# Designing an antibody against a response regulatory domain

The surface this antibody Fv covers is largely helical, with a hydrophobic patch of leucine, methionine, tryptophan and proline bordered by polar and charged residues. It belongs to a response regulatory domain-containing protein from Rhodospirillales.

Target sequence: MVIDDERTVLQALNLLLEMWGYRVVTAESEGEAVDRLSIAGETPHAILADYRLREGRTGVQAIDRIRAESGAEVPGVIITGDTSTEGLRDARARGLTVLQKPVLPPHLQAVLTKVLREQPAGTA

Starting antibody: VH: QITLKESGPTLVKPTQTLTLTCTFSGFSPSTGVYVDSWIRQPPGKALEWLALIDSMGFKKNNPSLKSRLTVTKDTSKNQVVLTMTNMDPVDTATYYCARLDLETFDIYWGQGTLVTVSS VL: DIQMTQSPSSLSTSVGDRVTITCRASQGIDGNLAWYQQKPGKAPKLLIYEASSLQSGVASRFSGSGSGTDFTFTISSLQPEDVATYFCQQLKSIPLTFGQGTKLEIK

In silico complex, binder last:
């Protein structure tokens, strides 16, 4: 699952992740993410979310909601251009990996590989 | 100035292997987020996507041509190479390379090279 | 694979007329659609990305709209230099399929 309110960034990540062999569900908001996952009937193996979303929402809130609705501790990666310590602590308190903008493809690929390797088999 | 140039043979006999090279100029070899592609267009027909290779070397081939295609990247020469095995007259087309910049969504096309497959 | 169905296959109209071309995707592609112009003997030129965003340096008479499965490309007032074939391409899922094209001519 990829969540970002910027459509061009969302499309770029979608294509990169598909190139890398991932099956991708995209959303521009927390609400859209929940809706699309409900329609798919699947729990995502990982969530990649931008920290700042529209209307003061955050990617951390989106991950929290998806975890709550799925009943699973879905791994998450937060992407931020913000150097704010509050946002970083918020993410770390939830065991989320933080990736600083600009997002370099080798770093993103390495983070996703690590996050997905740590997921127990059969939890999806 | 950013340019792409396809190079390789223009005439290939049936069953031979085609090798095409795309050379990129005006791009930084160590930076950028992009996907490079090979696309063909048979005379008077629609464009057909063949293969993709990203800035990290991840690859995807069009499943309809699956094992016939190999795409590779030589970062030191700023080149992407397409190899297509077992050429047939139906493979006669203009072959293009293209680069999609994922930061700007600009697409840069080469001029294309017509490859004719005949005895 | 996502099939792109483009219509009409050809169109002949007059300078100054409004031109409308449609693409339909066999599956939802959100807004992940591009429109291209191709003149004979030339590579395709990107006009519209993300269904409705005008590419830098492209004339404002070109526009795009739609999302999901149904997309429209419009030339508000046809100019002589717009004689070309126009294609859509979906960028949602590999393979990144193209429409079959619409050949635009002037009467």
């Amino acid at each position: 699952m990829v969540i970002d309110d910027e459509r061009t960034v969302l499309q770029a990540l979608n294509l990169l992740l598909e190139m890398w062999g991932y099956r991708v569900v995209t959303a521009e908001s927390e609400g859209e993410a929940v809706d699309r996952l409900s329609i798919a009937g699947e729990t995502p193996h990982a969530i990649l979310a931008d920290y700042r979303l529209r209307e003061g929402r955050t990617g951390v809130q989106a991950i929290d909601r998806i975890r709550a609705e799925s009943g699973a501790e879905v791994p998450g990666v937060i992407i931020t251009g913000d150097t704010s310590t509050e946002g970083l602590r918020d993410a770390r308190a939830r065991g989320l990996t933080v990736l600083q903008k600009p997002v370099l493809p080798p770093h993103l690929q390495a983070v996703l590989t690590k996050v997905l390797r740590e997921q127990p088999a059969g939890t999806a | 100035q950013i340019t792409l140039k396809e190079s390789g043979p223009t005439l290939v006999k049936p069953t031979q292997t085609l090798t095409l090279t795309c050379t990129f100029s005006g791009f930084s070899p160590s930076t950028g987020v992009y996907v490079d592609s090979w696309i063909r267009q048979p005379p008077g027909k629609a464009l057909e996507w063949l293969a993709l290779i990203d800035s990290m070397g991840f690859k995807k081939n069009n499943p309809s041509l699956k094992s016939r295609l190999t795409v590779t990247k030589d970062t030191s020469k700023n080149q992407v190479v397409l190899t297509m095995t077992n050429m047939d007259p139906v493979d006669t087309a203009t072959y293009y390379c293209a680069r999609l910049d994922l930061e700007t969504f600009d697409i840069y096309w080469g001029q294309g090279t017509l490859v004719t497959v005949s005895s | 694979d996502i099939q792109m169905t483009q219509s009409p296959s050809s169109l002949s109209t007059s300078v100054g007329d409004r031109v409308t071309i449609t693409c339909r995707a066999s599956q939802g592609i959100d807004g992940n659609l591009a429109w291209y112009q191709q003149k004979p003997g030339k590579a395709p030129k990107l006009l519209i990305y993300e269904a409705s965003s005008l590419q830098s340096g492209v004339a404002s008479r070109f526009s795009g709209s739609g999302s999901g499965t149904d997309f429209t490309f419009t030339i508000s007032s046809l100019q002589p230099e717009d004689v070309a074939t126009y294609f859509c391409q979906q960028l949602k899922s590999i393979p990144l399929t193209f429409g079959q094209g619409t050949k635009l001519e002037i009467k």

Every structure described here, like every gain, loss or tie, is computed rather than measured. Antibody residues are marked heavy or light, and numbering runs sequentially along each chain. Each variant is compared with its parent, the best design up to that point.

## 1. Heavy F58R and heavy L100D

Heavy Phe58 rests against target Trp20 and Gln109, while heavy Leu100 grazes target Leu15. How does predicted affinity change with F58R and L100D?

Prediction: It falls sharply, and the parent stays. No reliable pose emerges, so the new contacts are unknown. Placing charges beside hydrophobic target residues is probably costly, though neither swap can be blamed alone.

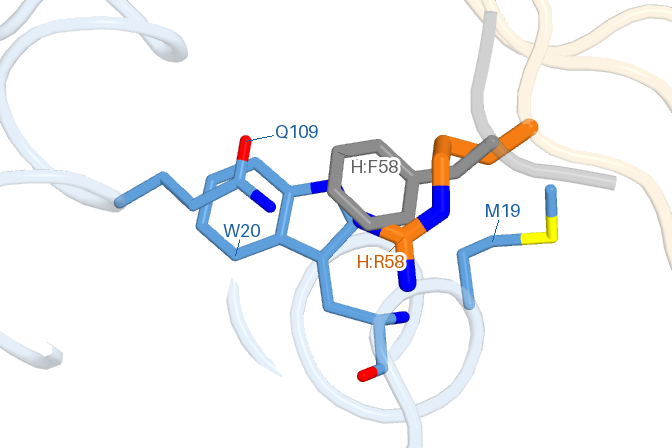
Heavy F58R near target Met19, Trp20 and Gln109, with the old side chain gray, the new one orange and target residues blue. Each close-up shows one of several predicted models, with close polar atoms joined by dashes; the text goes by what most predictions agree on, which may be fewer bonds.

## 2. Heavy L102I and light I94D

Heavy Leu102 touches target Ala12 and Leu16. Light Ile94 lies against target Glu18 and Met19, its backbone hydrogen-bonding to Glu18. Are L102I and I94D expected to favor binding or disfavor it?

Prediction: They strongly disfavor it and are dropped. The antibody cannot be placed with confidence. Repulsion between the new aspartate and target Glu18 is one possible cause.

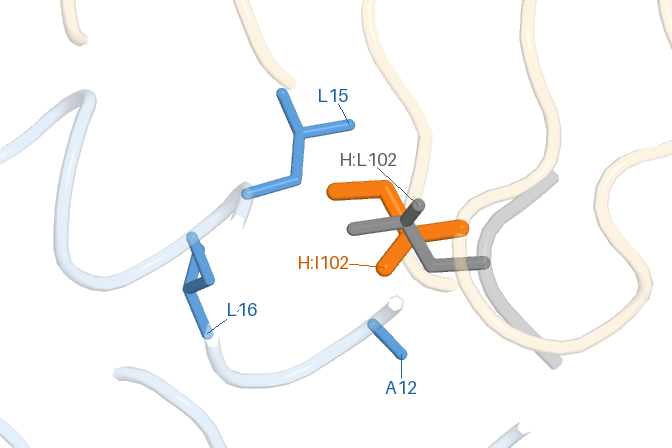
Heavy L102I beside target Ala12, Leu15 and Leu16.

## 3. Heavy I53Y

Heavy Ile53, in CDR-H2, only brushes target Met19. Does I53Y make the modelled complex less stable?

Prediction: No, stability is about the same, and the parent is kept. Tyrosine makes equally little contact, suggesting that this position contributes little directly. Elsewhere, light Glu50 loses its hydrogen bond to the backbone of target Thr8.

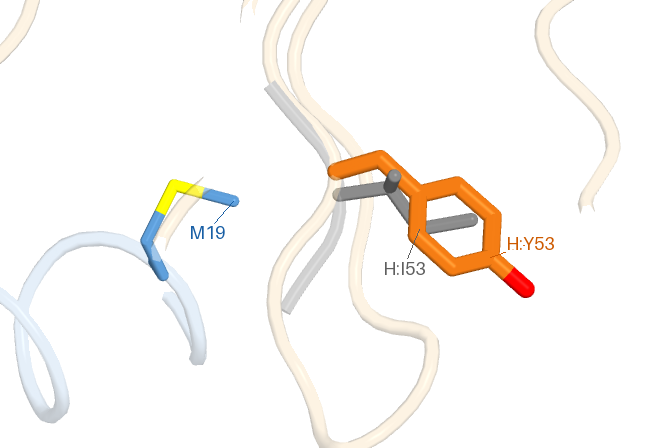
Heavy I53Y with target Met19.

## 4. Heavy L52V and light K92L

Heavy Leu52 sits against target Met19. Light Lys92 hydrogen-bonds through its backbone to target Asn14 and lies near the like charge of target Arg36. Is the variant with L52V and K92L predicted to bind worse than the parent?

Prediction: Yes, it is worse, so neither swap is kept. The Met19 contact and the backbone bond both survive, and the charge conflict disappears, so the contacts do not explain the decline.

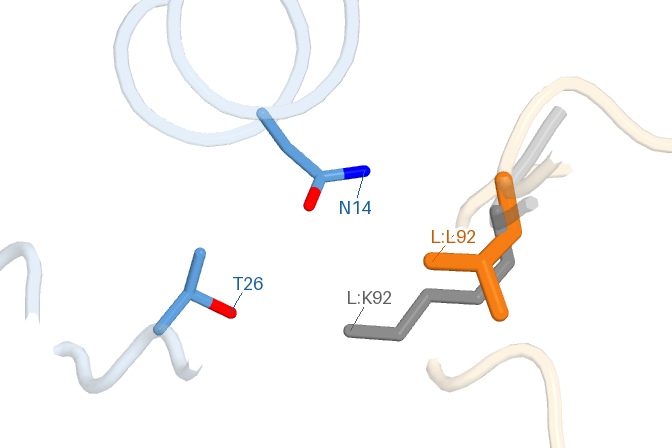
Light K92L near target Asn14 and Thr26.

## 5. Heavy V35L and heavy L52M

Heavy Val35, in CDR-H1, scarcely reaches target Met19, which heavy Leu52 contacts from CDR-H2. With V35L and L52M, is the antibody expected to bind more tightly than the parent?

Prediction: Yes, it binds more tightly and becomes the parent. Heavy Leu35 now meets target Leu15 and Met19, while heavy Met52 maintains the Met19 contact. The longer side chains plausibly fill space over this hydrophobic stretch of helix, although their contributions cannot be separated.

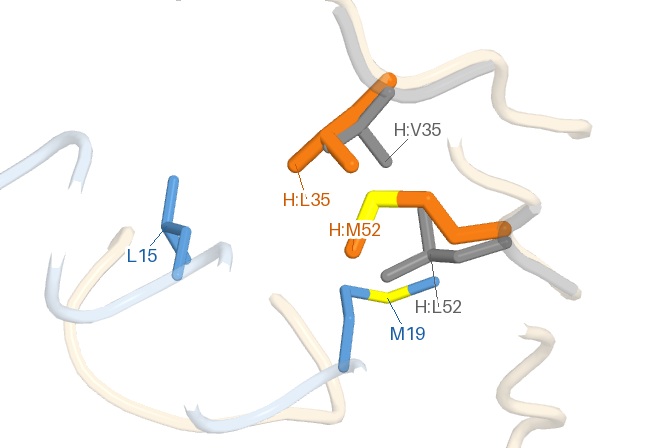
Heavy V35L and L52M beside target Leu15 and Met19.

## 6. Heavy F105Y

Heavy Phe105, in CDR-H3, covers target Thr8, Gln11 and Ala12. Will F105Y let the modelled antibody engage the target more strongly?

Prediction: No, about as strongly, and phenylalanine stays. Tyrosine retains only the Thr8 contact, which suggests some latitude in how this position meets the helix.

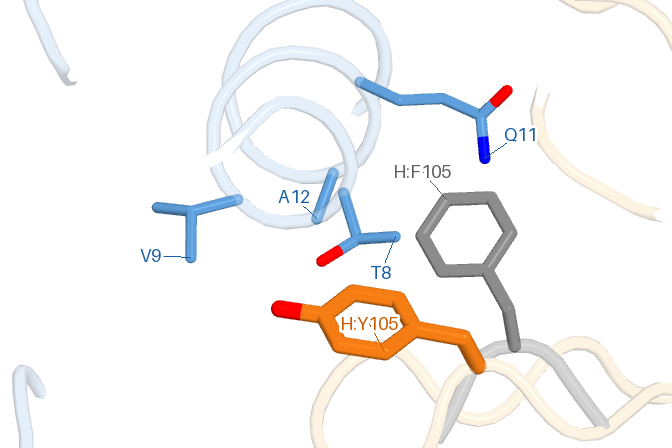
Heavy F105Y with target Thr8, Val9, Gln11 and Ala12.

## 7. Heavy M52L and heavy M56S

Heavy Met52 touches target Met19, and heavy Met56 nestles among target Trp20, Pro105, Pro106 and Gln109. What happens to predicted affinity with M52L and M56S?

Prediction: It falls, and both methionines stay. Heavy Leu52 still reaches Met19, but heavy Ser56 keeps only Pro106. Among other shifts, heavy Leu35 loses target Met19 and light Ile94 loses target Glu18. Serine is probably too short and polar to replace methionine here, though the reversal at heavy 52 may also matter.

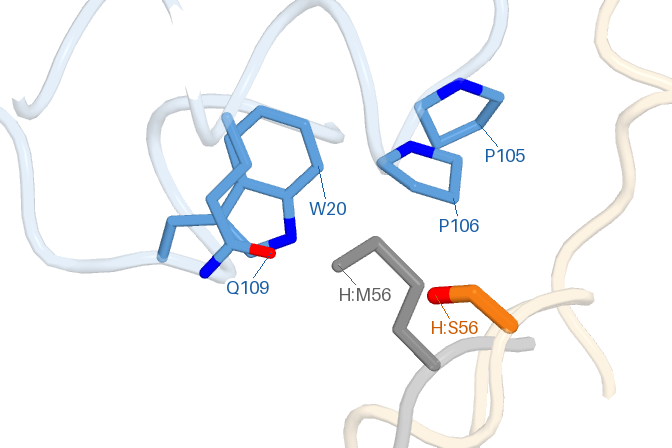
Heavy M56S near target Trp20, Pro105, Pro106 and Gln109.

## 8. Heavy V33W

In the parent, heavy Val33 of CDR-H1 contacts target Pro105. Does V33W favor or disfavor computed binding?

Prediction: It favors binding and is carried forward. Tryptophan spans target Leu13, Leu16, Val103 and Pro105 and hydrogen-bonds to the Val103 backbone. Heavy Asp54 also gains contact with target Leu16. The gain belongs to this lone swap, likely because the broad indole bridges helix and loop while its NH finds a polar partner.

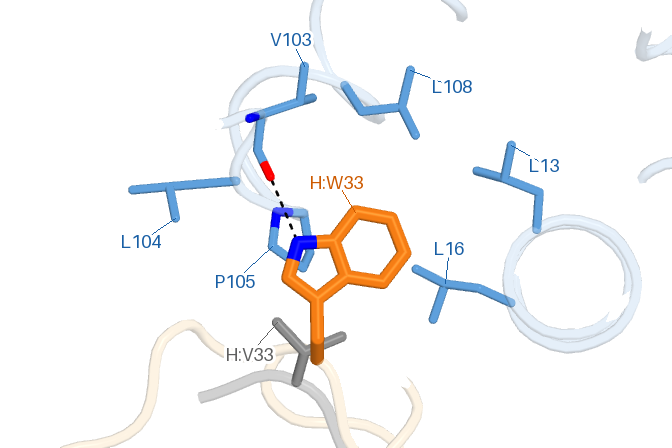
Heavy V33W among target Leu13, Leu16, Val103 and Pro105.

## 9. Light N32D

Light Asn32, in CDR-L1, leans on target Gln11. Is N32D predicted to destabilize the association?

Prediction: No, stability is about the same, and the parent stands. Aspartate keeps Gln11 and adds a salt bridge to target Arg7. Light Lys92 gains a hydrogen bond to target Thr26, while light Glu50 loses one to target Thr8. The cost of stripping water from the charges may offset the new bridge.

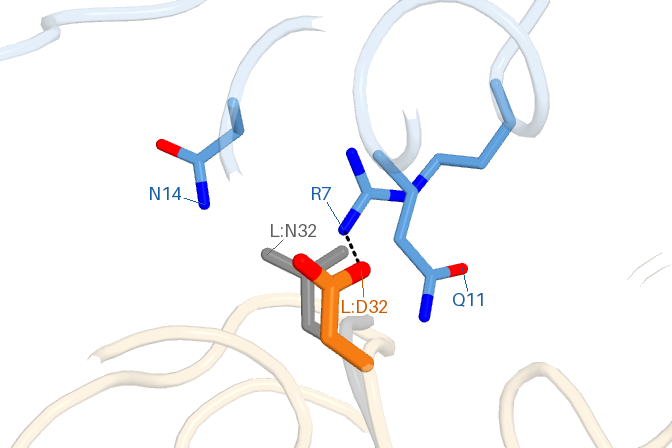
Light N32D with target Arg7, Gln11 and Asn14.

## 10. Heavy M56S and light K92R

Heavy Met56 contacts target Trp20, Pro105, Pro106 and Gln109. Light Lys92, near target Arg36, bonds through its backbone to target Asn14. Do M56S and K92R give a worse predicted binder than the parent?

Prediction: Yes, it is worse and is set aside. Arginine adds hydrogen bonds to target Asn14 and the backbone of target Val24, but serine hardly reaches even Pro106. Both variants containing M56S decline, which points to lost methionine packing without isolating it.

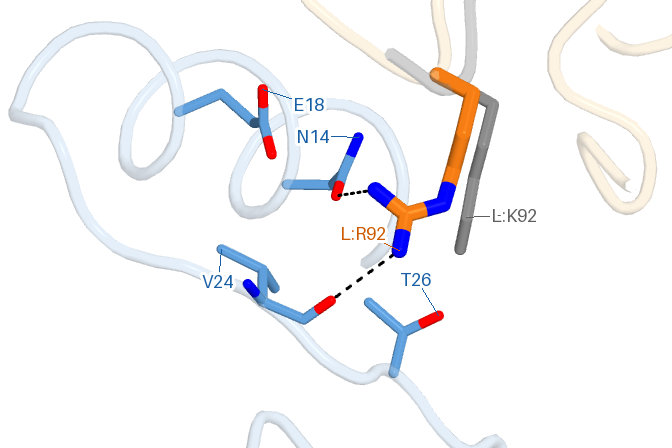
Light K92R near target Asn14, Glu18, Val24 and Thr26.

## 11. Heavy F105L and light G31Y

Heavy Phe105 lies over target Thr8, Gln11 and Ala12, while light Gly31 has no consistent contact. Are F105L and G31Y expected to tighten binding?

Prediction: Yes, binding is tighter, and both swaps pass into the parent. Heavy Leu105 keeps Thr8 and Gln11, and light Tyr31 settles against target Arg7. An aromatic ring suits arginine's flat, charged end and may supply the gain, but neither swap is tested alone.

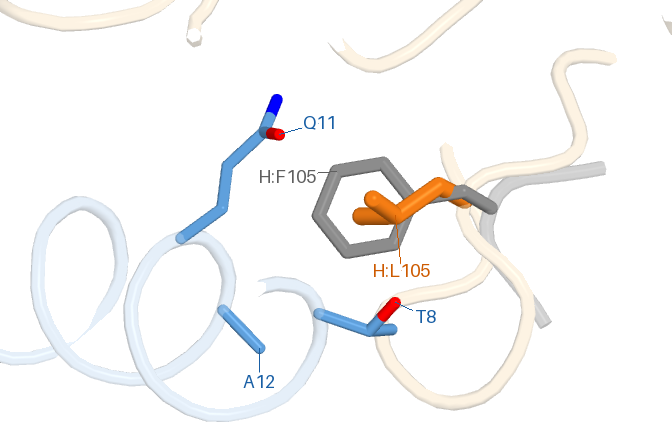
Heavy F105L beside target Thr8, Gln11 and Ala12.

## 12. Heavy M56Y and light I94H

Heavy Met56 sits among target Trp20, Pro105, Pro106 and Gln109, and light Ile94 meets target Glu18 and Met19. Will M56Y and I94H strengthen the predicted engagement?

Prediction: No, they weaken it, and the parent remains. Tyrosine keeps the prolines but loses Trp20 and Gln109. Histidine keeps Met19 and the backbone bond to Glu18, trading its packing against Glu18 for another hydrogen bond. Nearby contacts rearrange, with heavy Leu35 losing target Leu15. A rigid ring may fit heavy 56 less well than flexible methionine, though histidine could share the blame.

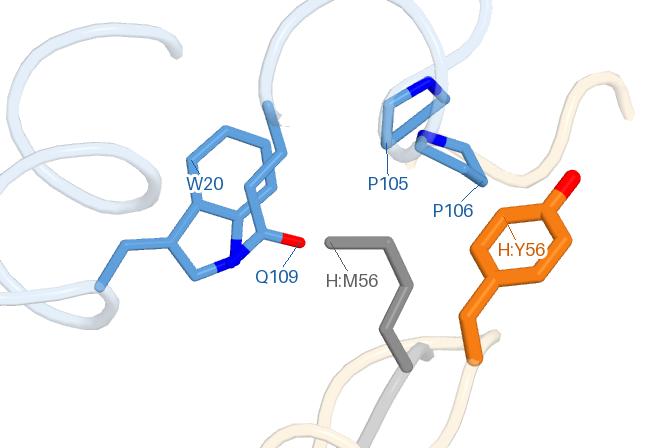
Heavy M56Y with target Trp20, Pro105, Pro106 and Gln109.

## 13. Heavy L102Y and light E50Q

Heavy Leu102 contacts target Ala12 and Leu16. Light Glu50 lies against target Arg7 and Thr8, hydrogen-bonding to the latter. How does predicted affinity respond to L102Y and E50Q?

Prediction: It falls, and both swaps are discarded. Tyrosine adds target Leu15, while glutamine leaves Thr8 and bonds to target Gln11 and the Arg7 backbone. Heavy Trp33 loses target Leu13, Leu16 and its bond to Val103. The bulkier tyrosine may displace it, and the lost Thr8 bonds may also count.

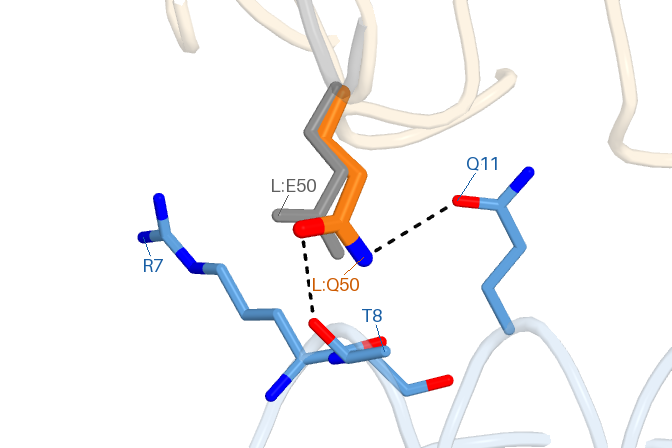
Light E50Q near target Arg7, Thr8 and Gln11.

## 14. Heavy M52V and heavy D54Y

Heavy Met52 rests on target Met19. Heavy Asp54 touches target Leu16 and hydrogen-bonds to target Trp20. Do M52V and D54Y favor or disfavor modelled binding?

Prediction: They greatly disfavor it, leaving the parent in place. Valine makes no lasting contact, and tyrosine meets Leu16 and Met19 but lacks the Trp20 bond. Heavy Trp33 again loses target Leu13, Leu16 and the Val103 bond. A gap at heavy 52 and crowding at heavy 54 could both contribute.

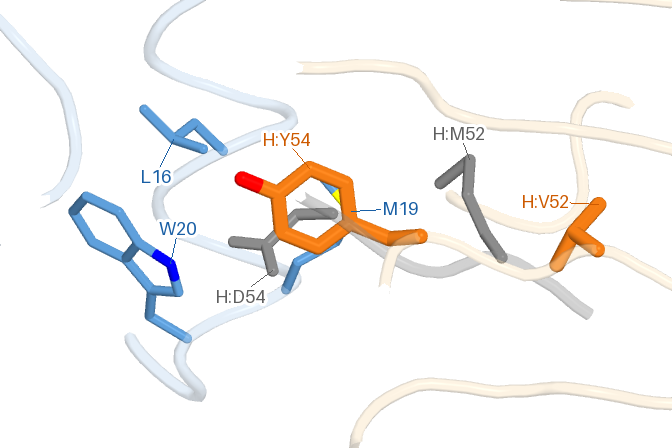
Heavy D54Y and M52V beside target Leu16, Met19 and Trp20.

## 15. Heavy F58V and light N32D

Heavy Phe58 contacts target Trp20 and Gln109, and light Asn32 contacts target Gln11. Do F58V and N32D make the computed complex less stable?

Prediction: No, stability is about the same, and the parent is retained. Valine keeps Trp20, and aspartate keeps Gln11, this time without a salt bridge. A smaller hydrophobic residue seems adequate at heavy 58, at least in this pairing.

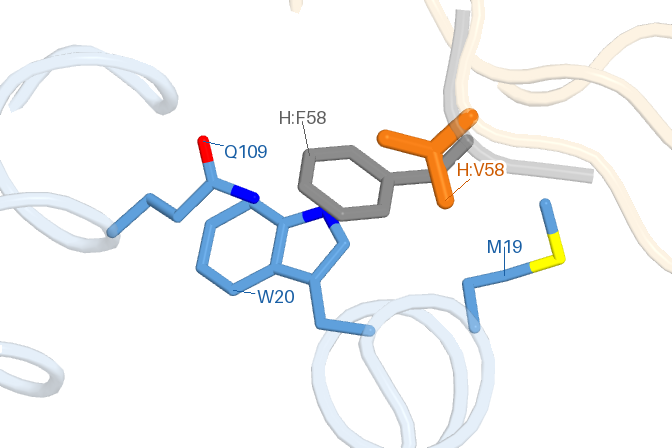
Heavy F58V with target Met19, Trp20 and Gln109.

## 16. Light S93E

Light Ser93, in CDR-L3, hydrogen-bonds to target Glu18. Is the S93E variant expected to bind worse than the parent?

Prediction: No, it is roughly equivalent, and serine stays. Glutamate loses the bond and only skims Glu18. It may turn toward solvent, limiting repulsion.

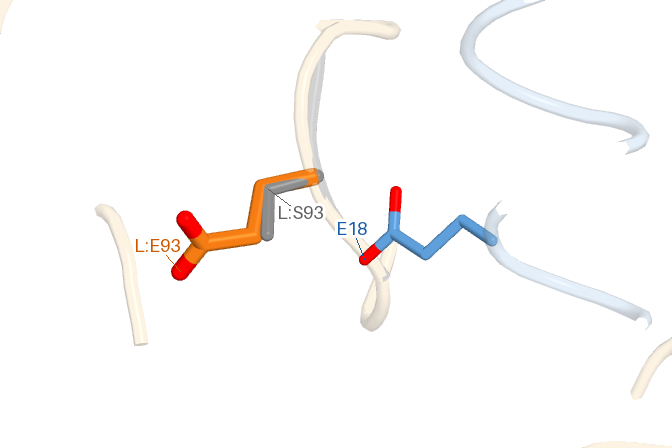
Light S93E near target Glu18.

## The resulting design

The best design overall comes from variant 11 and carries heavy V33W, V35L, L52M and F105L with light G31Y. It is predicted to bind far better than the starting antibody, and its interface is modelled with confidence.

Final sequence: VH: QITLKESGPTLVKPTQTLTLTCTFSGFSPSTGWYLDSWIRQPPGKALEWLAMIDSMGFKKNNPSLKSRLTVTKDTSKNQVVLTMTNMDPVDTATYYCARLDLETLDIYWGQGTLVTVSS VL: DIQMTQSPSSLSTSVGDRVTITCRASQGIDYNLAWYQQKPGKAPKLLIYEASSLQSGVASRFSGSGSGTDFTFTISSLQPEDVATYFCQQLKSIPLTFGQGTKLEIK

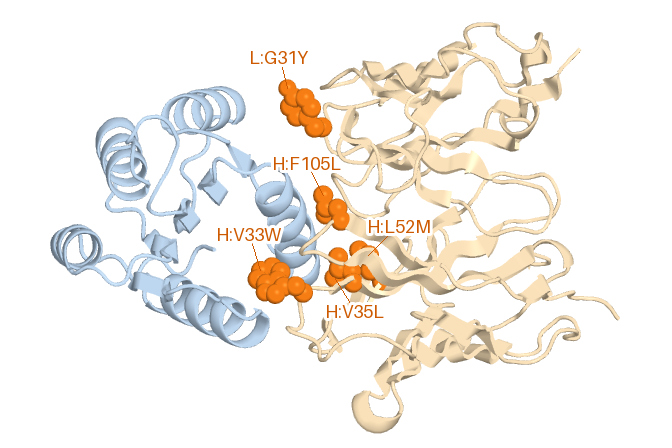
The whole final complex, with the target pale blue, the antibody pale orange and side chains that differ from the start as orange spheres.

## What this target wants from a binder

The predictions favor close hydrophobic coverage of target Leu15, Leu16, Met19, Trp20 and Pro105. The clearest preference is tryptophan at heavy 33, which also bonds to the target's Val103 backbone. Paired swaps support leucine at heavy 35 and 102, methionine at heavy 52 and 56, and aspartate at heavy 54 to bond with target Trp20.

At the polar edge, they favor light Tyr31 against target Arg7 in combination with heavy Leu105, while retaining light Glu50 at target Thr8 and light Ile94 at target Glu18 and Met19. Heavy 53, 58 and 105 and light 32 and 93 tolerate some change.

The predictions argue against new charges beside the hydrophobic patch, short side chains at heavy 52 or 56, and bulky rings at heavy 54, 56 or 102, though each warning rests on paired swaps. Added polar contacts do not reliably raise predicted affinity, whereas every improved variant brings a larger side chain onto target surface that its predecessor did not cover.